# Shaping a minibinder for SdhE

How can a binder cover oily side chains without stranding the charges beside them? That is the problem on the FAD assembly factor SdhE from *Laribacter hongkongensis*, where leucines and a tryptophan lie among arginines, histidines and acidic groups. All structures and outcomes here are computed, and none has been confirmed by experiment.

Target sequence: MPHHHELHRCLSEGPESGQGDRQHQGHDGHPGDLMMDSRYDRAARQRIRWHSRRGLLEMDLVLTRFLDRHFDTLGDEEMDAYVRLLELIDTEFLEIVNGKRDVDDPALQPLVDMLRAV

Starting binder, 77 residues: GEELRNEEYYELVRTFYTRFANFFKEILKENEDDDEELKEEFKETFRYQYDNFKAYADRYGLDKEVLRELEDIYLEL

The predicted pose of the binder on its target:
């Protein structure tokens, strides 16, 4: 099984690009002010949703439920934790979600708890 | 037997691959007017995941028809 995705570069670089007005619309309104209030703009959030599809059935079922329930309400710290978990290899990530392996960093534990509860 | 096991895996894998194909089409459509760089990232990841799906189907001896929708997308990229 492949152990590494180059996800850390993709996810960490997401907010760097796409801050320009790439939309066809040039109006003044800000949908939800996500670009002004969060480090995770629309493009970054779409990258994260896309990388939540791991190609492993059990993992993808858990992550789909997690995204449906929590994704739109995650704050930046919670999103940071989720991005770090997505950088794990699939077997390690699944073992953590199933409670067979613990995380070492207490900053990740609240998100791990959310993933285990879905 | 193995035929019963393959039929179970076939249905599970078919459902999963169809959902993945539909999600990819939806996310490309949602970003149709957006940055070409973002769309290229999605396509690049799709190609990687397709290789994994193909290896999985080969490993478990599944009928290649399970990959049809994914392969159609892959060839268009």
């Amino acid at each position: 099984m492949p152990h590494h995705h180059e996800l850390h570069r993709c996810l960490s670089e997401g907010p760097e690009s796409g801050q320009g007005d790439r939309q066809h619309q040039g109006h003044d309104g800000h949908p939800g002010d996500l670009m002004m209030d969060s480090r995770y703009d629309r493009a970054a959030r779409q990258r994260i949703r896309w990388h939540s599809r791991r190609g492993l059935l059990e993992m993808d079922l858990v992550l789909t439920r997690f995204l449906d329930r929590h994704f739109d309400t995650l704050g930046d710290e919670e999103m940071d934790a989720y991005v770090r978990l997505l950088e794990l290899i699939d077997t390690e990530f699944l073992e953590i979600v199933n409670g067979k392996r613990d995380v070492d960093d207490p900053a990740l534990q609240p998100l791990v708890d959310m993933l285990r509860a879905v | 037997g193995e035929e019963l096991r393959n039929e179970e895996y076939y249905e599970l894998v078919r459902t999963f691959y169809t959902r993945f194909a539909n999600f990819f089409k939806e996310i490309l459509k949602e970003n149709e007017d957006d940055d070409e760089e973002l769309k290229e990232e999605f396509k690049e990841t799709f190609r990687y995941q397709y290789d994994n799906f193909k290896a999985y189907a080969d490993r478990y001896g599944l009928d290649k028809e399970v990959l049809r929708e994914l392969e159609d997308i892959y060839l268009e990229l």

The model cannot confidently place this starting binder on the target. Each mutant is made from the best design so far and compared with it. Edits always refer to the binder.

## The middle of helix 1

What does F20Y, written F20→Y, do in helix 1 when joined by T45→W + F53→L in helix 2?

Result: This mutant is predicted to diminish binding. Neither version has a reliable pose, so contacts cannot explain the difference. The starting design stays.

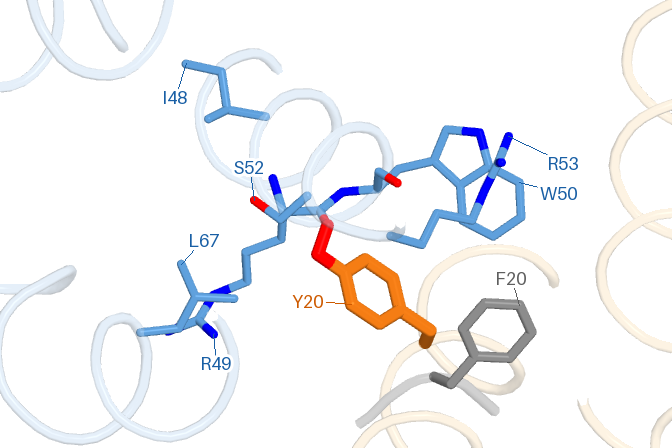
F20→Y near target W50 and R53, old binder overlaid on the new pose, with the old side chain gray, the new one orange and target residues blue. Dashes in these pictures mark polar contacts in a single prediction; the description keeps to bonds found in a majority of the models.

What follows from F16→W + R19→G, both in helix 1?

Result: The pair is predicted to improve binding and is carried forward. A pose emerges, with binder W16 lying against target G55, L56, L57 and D60 and hydrogen bonding to D60. Tryptophan offers a broad ring plus an NH donor that phenylalanine lacks. Binder G19 only grazes target R53, so losing the arginine may relieve crowding or repulsion, though neither edit is tested alone.

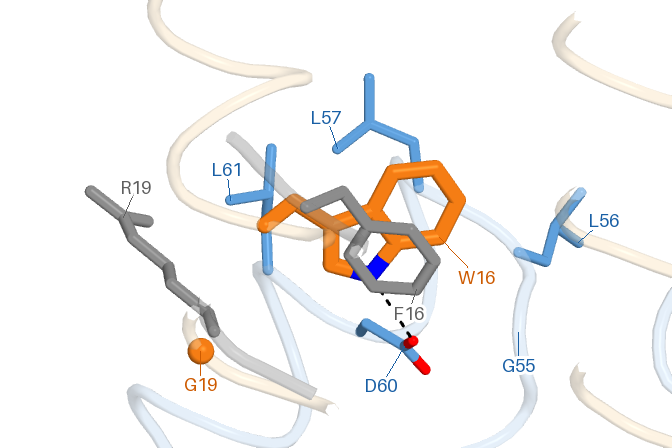
F16→W + R19→G beside target G55, L56, L57 and D60.

## The aromatic faces of both helices

How does Y9→L in helix 1 fare with F46→M + N52→T in helix 2?

Result: The mutant is far less likely to bind, by the model, and is dropped. Binder Y9 had rested on target L57, and binder F46 on target W50. Binder N52 had hydrogen bonded to the backbone of target R54, which a shorter threonine may not reach. The pose becomes uncertain.

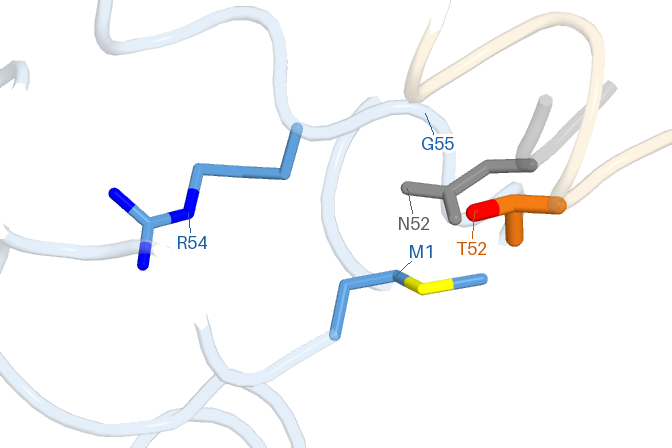
N52→T overlaid on the earlier pose, near target R54 and G55.

What about F42→Y + F46→E in helix 2?

Result: These edits are predicted to impair binding severely, and both are discarded. Both phenylalanines had packed against target W50, with binder F42 also meeting target R47. Adding a hydroxyl and a charge to this oily patch may be why no dependable pose remains.

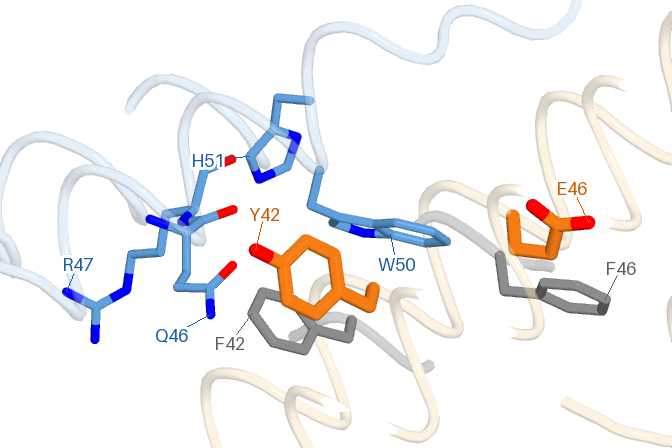
F42→Y + F46→E overlaid on the earlier pose, near target R47 and W50.

How does helix 1 respond to F24→Y + E30→S?

Result: Predicted binding diminishes, so the best design so far stands. Binder F24 had touched target W50, and binder E30 had hydrogen bonded to target Q46. Serine may be too short for that bond, but the mutant cannot be placed well enough to tell.

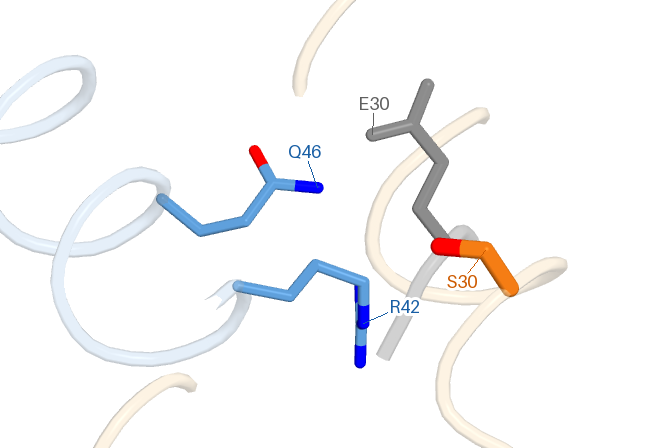
E30→S overlaid on the earlier pose, near target R42 and Q46.

What happens with E30→V in helix 1 and F46→L + Y48→F in helix 2?

Result: The model makes this mutant much less likely to bind, and it is set aside without a trustworthy pose. Valine cannot make binder E30's hydrogen bond to target Q46, and leucine removes a ring from beside target W50. Binder Y48, which lay against target H3, loses its hydroxyl. Any of these could contribute.

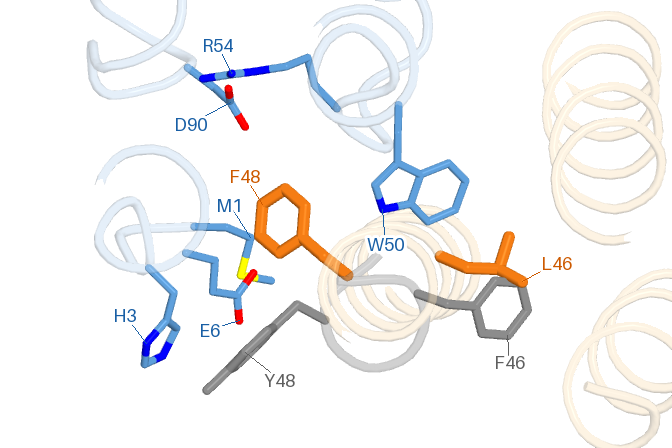
Y48→F + F46→L overlaid on the earlier pose, near target H3, W50 and D90.

## Charges and amides along the helices

What does E41→K + F53→W do in helix 2?

Result: The combination is predicted to diminish binding sharply and is not kept. Binder E41 had formed a salt bridge with target R47 and a hydrogen bond with target H51, so lysine would plausibly be repelled. Tryptophan may also crowd target G55, where binder F53 sat. The model loses confidence in the pose.

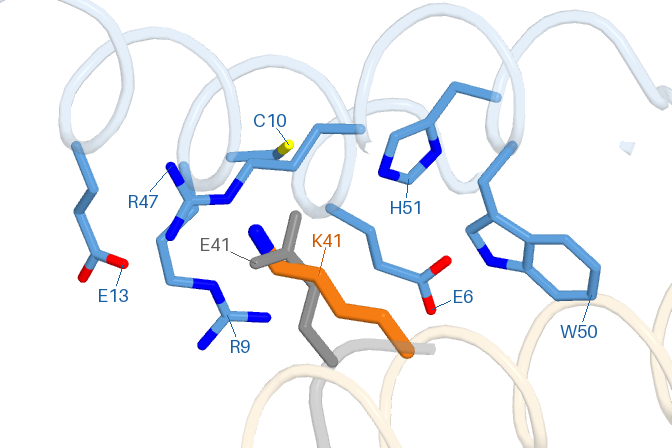
E41→K overlaid on the earlier pose, near target R47 and H51.

How does E26→R in helix 1 combine with E41→D + Q49→N in helix 2?

Result: Together they are predicted to boost binding greatly, and all are carried forward. Binder position 26, previously without a steady partner, forms a salt bridge with target E13. Binder D41 keeps the bond to target H51 but, in this pose, not the bridge to R47. Binder N49 preserves hydrogen bonds to the target's R53–G55 backbone and adds packing on G55.

The pose shifts, taking binder L12 from target L61 to L7 and L11, and bringing binder T15 onto target H8. Shorter side chains may allow a closer fit, but the credit belongs to the set.

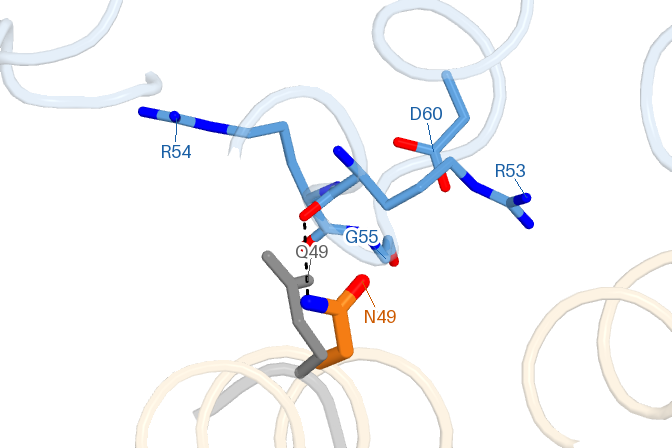
Q49→N at target R53, R54 and G55, old binder overlaid on the new pose.

## Along the face of helix 1

What comes of T15→R + I27→M in helix 1?

Result: Binding is predicted to be impaired, and the edits are dropped. Binder M27 meets target Q46 and W50 as isoleucine did, but binder R15 gives up threonine's contact with target H8. In the shifted pose, binder L12 and W16 leave target L11. New polar contacts with target R42 apparently do not compensate.

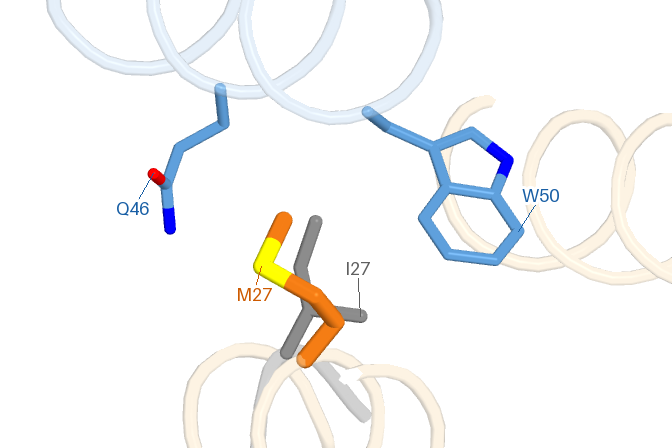
I27→M beside target Q46 and W50, old binder overlaid on the new pose.

What is the effect of G1→S + F20→S, at the binder's tip and in helix 1?

Result: This mutant is more likely to bind, by the model, and becomes the best design so far. Position 1 has no lasting target contact either way, so position 20 is the likelier cause. There, a ring against target W50 and R53 gives way to a small hydroxyl that hydrogen bonds to R53. Binder F24 moves from target W50 to R53, while binder L38 reaches target W50 and binder Y9 regains target L57.

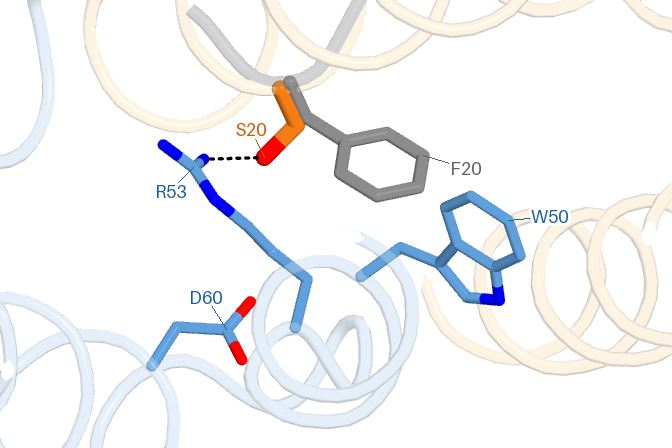
F20→S near target W50, R53 and D60.

## Both helices around target W50 and the adjoining loop

How does helix 2 take D41→S + Y56→W?

Result: A large drop in binding is predicted, so neither edit stays. In the best design so far, binder D41 forms a salt bridge with target R47 and hydrogen bonds to target W50 and H51. Serine merely brushes H51. Binder W56 packs on target L57, which tyrosine hardly reached, but this seems a poor exchange for the acid.

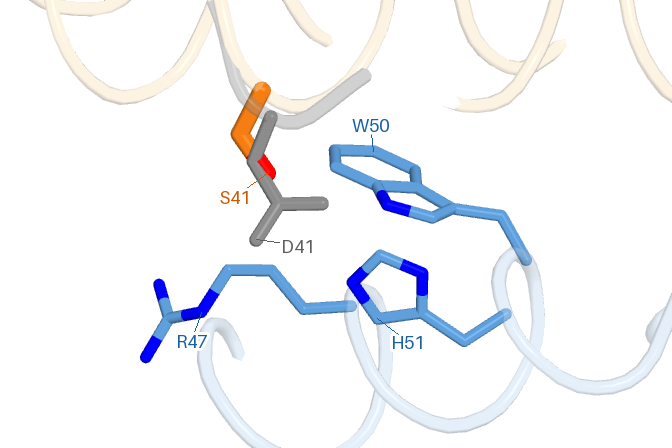
D41→S near target R47, W50 and H51.

What do L12→I + S20→W bring to helix 1?

Result: They are predicted to impair binding strongly and are discarded. Binder W20 spreads over target W50 and R53–G55 and hydrogen bonds to target D60, but serine's bond to R53 disappears. Binder position 12 trades target L11 and L61 for L7 and L57, and binder Y9, F24 and L38 lose contacts. The bulky ring may unsettle its neighbours, so added contact need not mean a better fit.

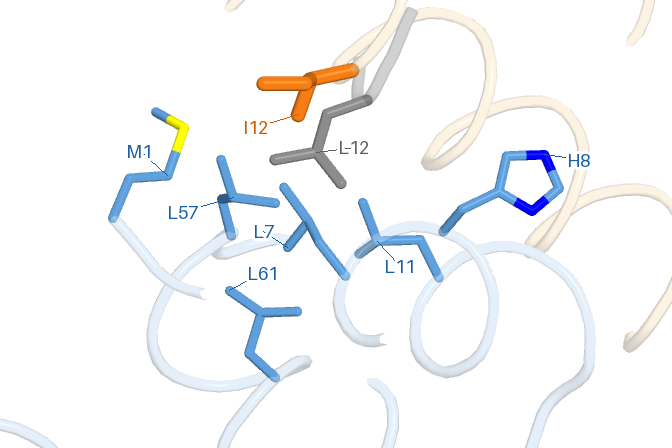
L12→I among target L7, L11, L57 and L61.

What about N22→W in helix 1 with D41→L in helix 2?

Result: By the model, the mutant is far less likely to bind. It has no credible pose and is dropped. Binder N22 had only skimmed target P15. Leucine cannot replace binder D41's polar bonds to target R47, W50 and H51, which is probably the greater loss.

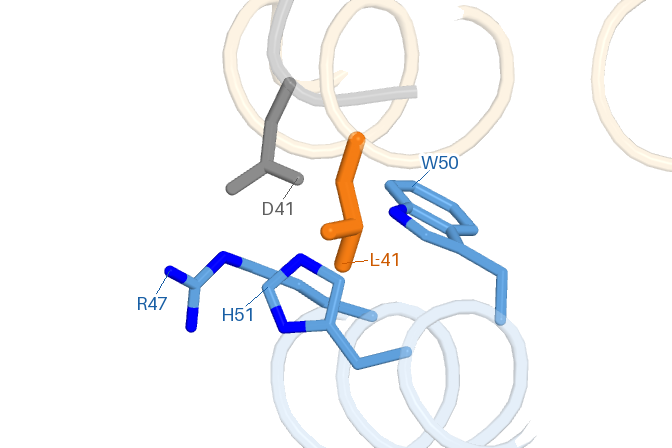
D41→L overlaid on the earlier pose, near target R47, W50 and H51.

How does I27→V in helix 1 pair with N49→D in helix 2?

Result: Predicted binding diminishes steeply, the pose becomes unreliable, and both edits are left behind. Valine trims the binder's contact with target Q46 and W50. Aspartate lacks the NH₂ of binder N49, so it could not donate hydrogen bonds to backbone carbonyls in the target's R53–G55 stretch.

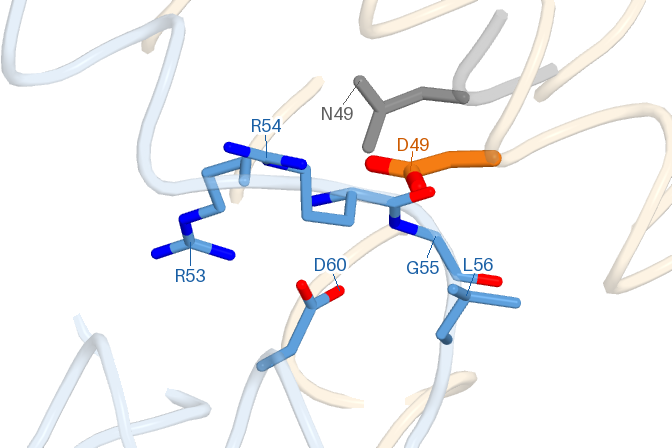
N49→D overlaid on the earlier pose, near target R53, R54 and G55.

What follows from G19→R in helix 1 and D41→E + T45→S in helix 2?

Result: These edits are predicted to impair binding greatly and are not kept. No clear pose survives. Arginine returns bulk and charge near target R53, and serine removes a methyl from binder T45, which lay against target W50 and H51. Glutamate served at position 41 earlier, so its role here is unclear.

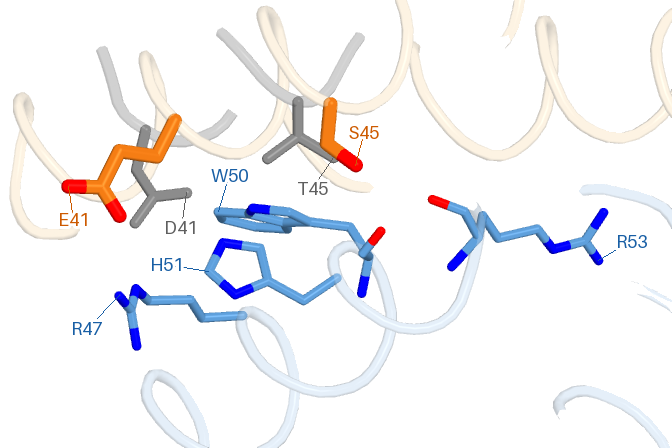
D41→E + T45→S overlaid on the earlier pose, near target R47, W50 and H51.

What does R26→Q + I27→A do in helix 1?

Result: Predicted binding is essentially unchanged, and the best design so far stays. Binder position 26 loses its current hydrogen bond to the backbone of target P15, and binder A27 scarcely reaches target W50. The pose shifts, perhaps absorbing these losses.

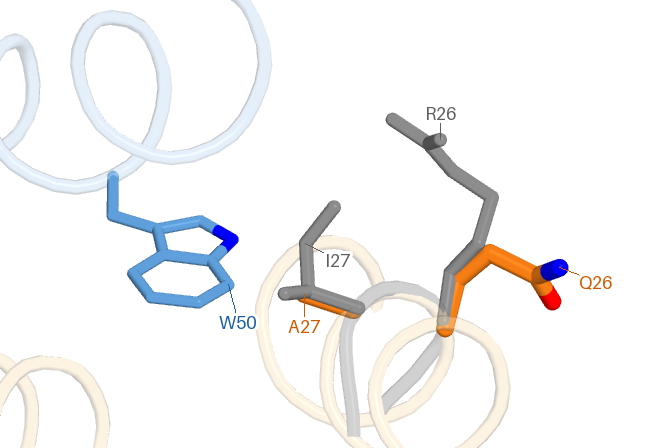
R26→Q + I27→A near target W50, old binder overlaid on the new pose.

## The whole interface

The best design overall carries G1→S + F16→W + R19→G + F20→S + E26→R + E41→D + Q49→N. It has a confident pose and is predicted to bind far better than the start.

Final sequence: SEELRNEEYYELVRTWYTGSANFFKRILKENEDDDEELKEDFKETFRYNYDNFKAYADRYGLDKEVLRELEDIYLEL

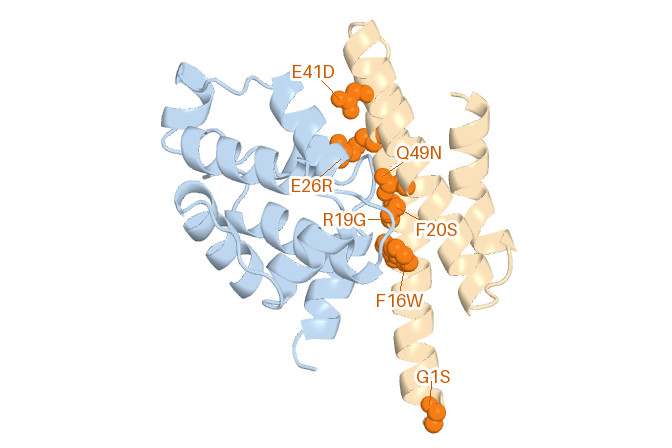
The final complex, target pale blue and binder pale orange, with side chains that differ from the start as orange spheres.

Because edits came in groups, each preference is an inference. The predictions favor an acid, here aspartate, at binder position 41, facing target R47, W50 and H51. They favor an amide at 49 and asparagine at 52 to bond with the target's loop backbone. Tryptophan at 16 covers target G55–L57 and bonds to D60, while small residues at 19 and 20 suit target R53.

Binder F23, L38, F42 and T45 pack against target W50, and binder Y9, L12 and T15 meet the target's leucines and H8. Binder positions 26 and 27 look more tolerant. The predictions advise against removing or reversing the charge at 41, placing an acid at 49, restoring bulk at 19 or 20, and replacing the binder's phenylalanine at 46.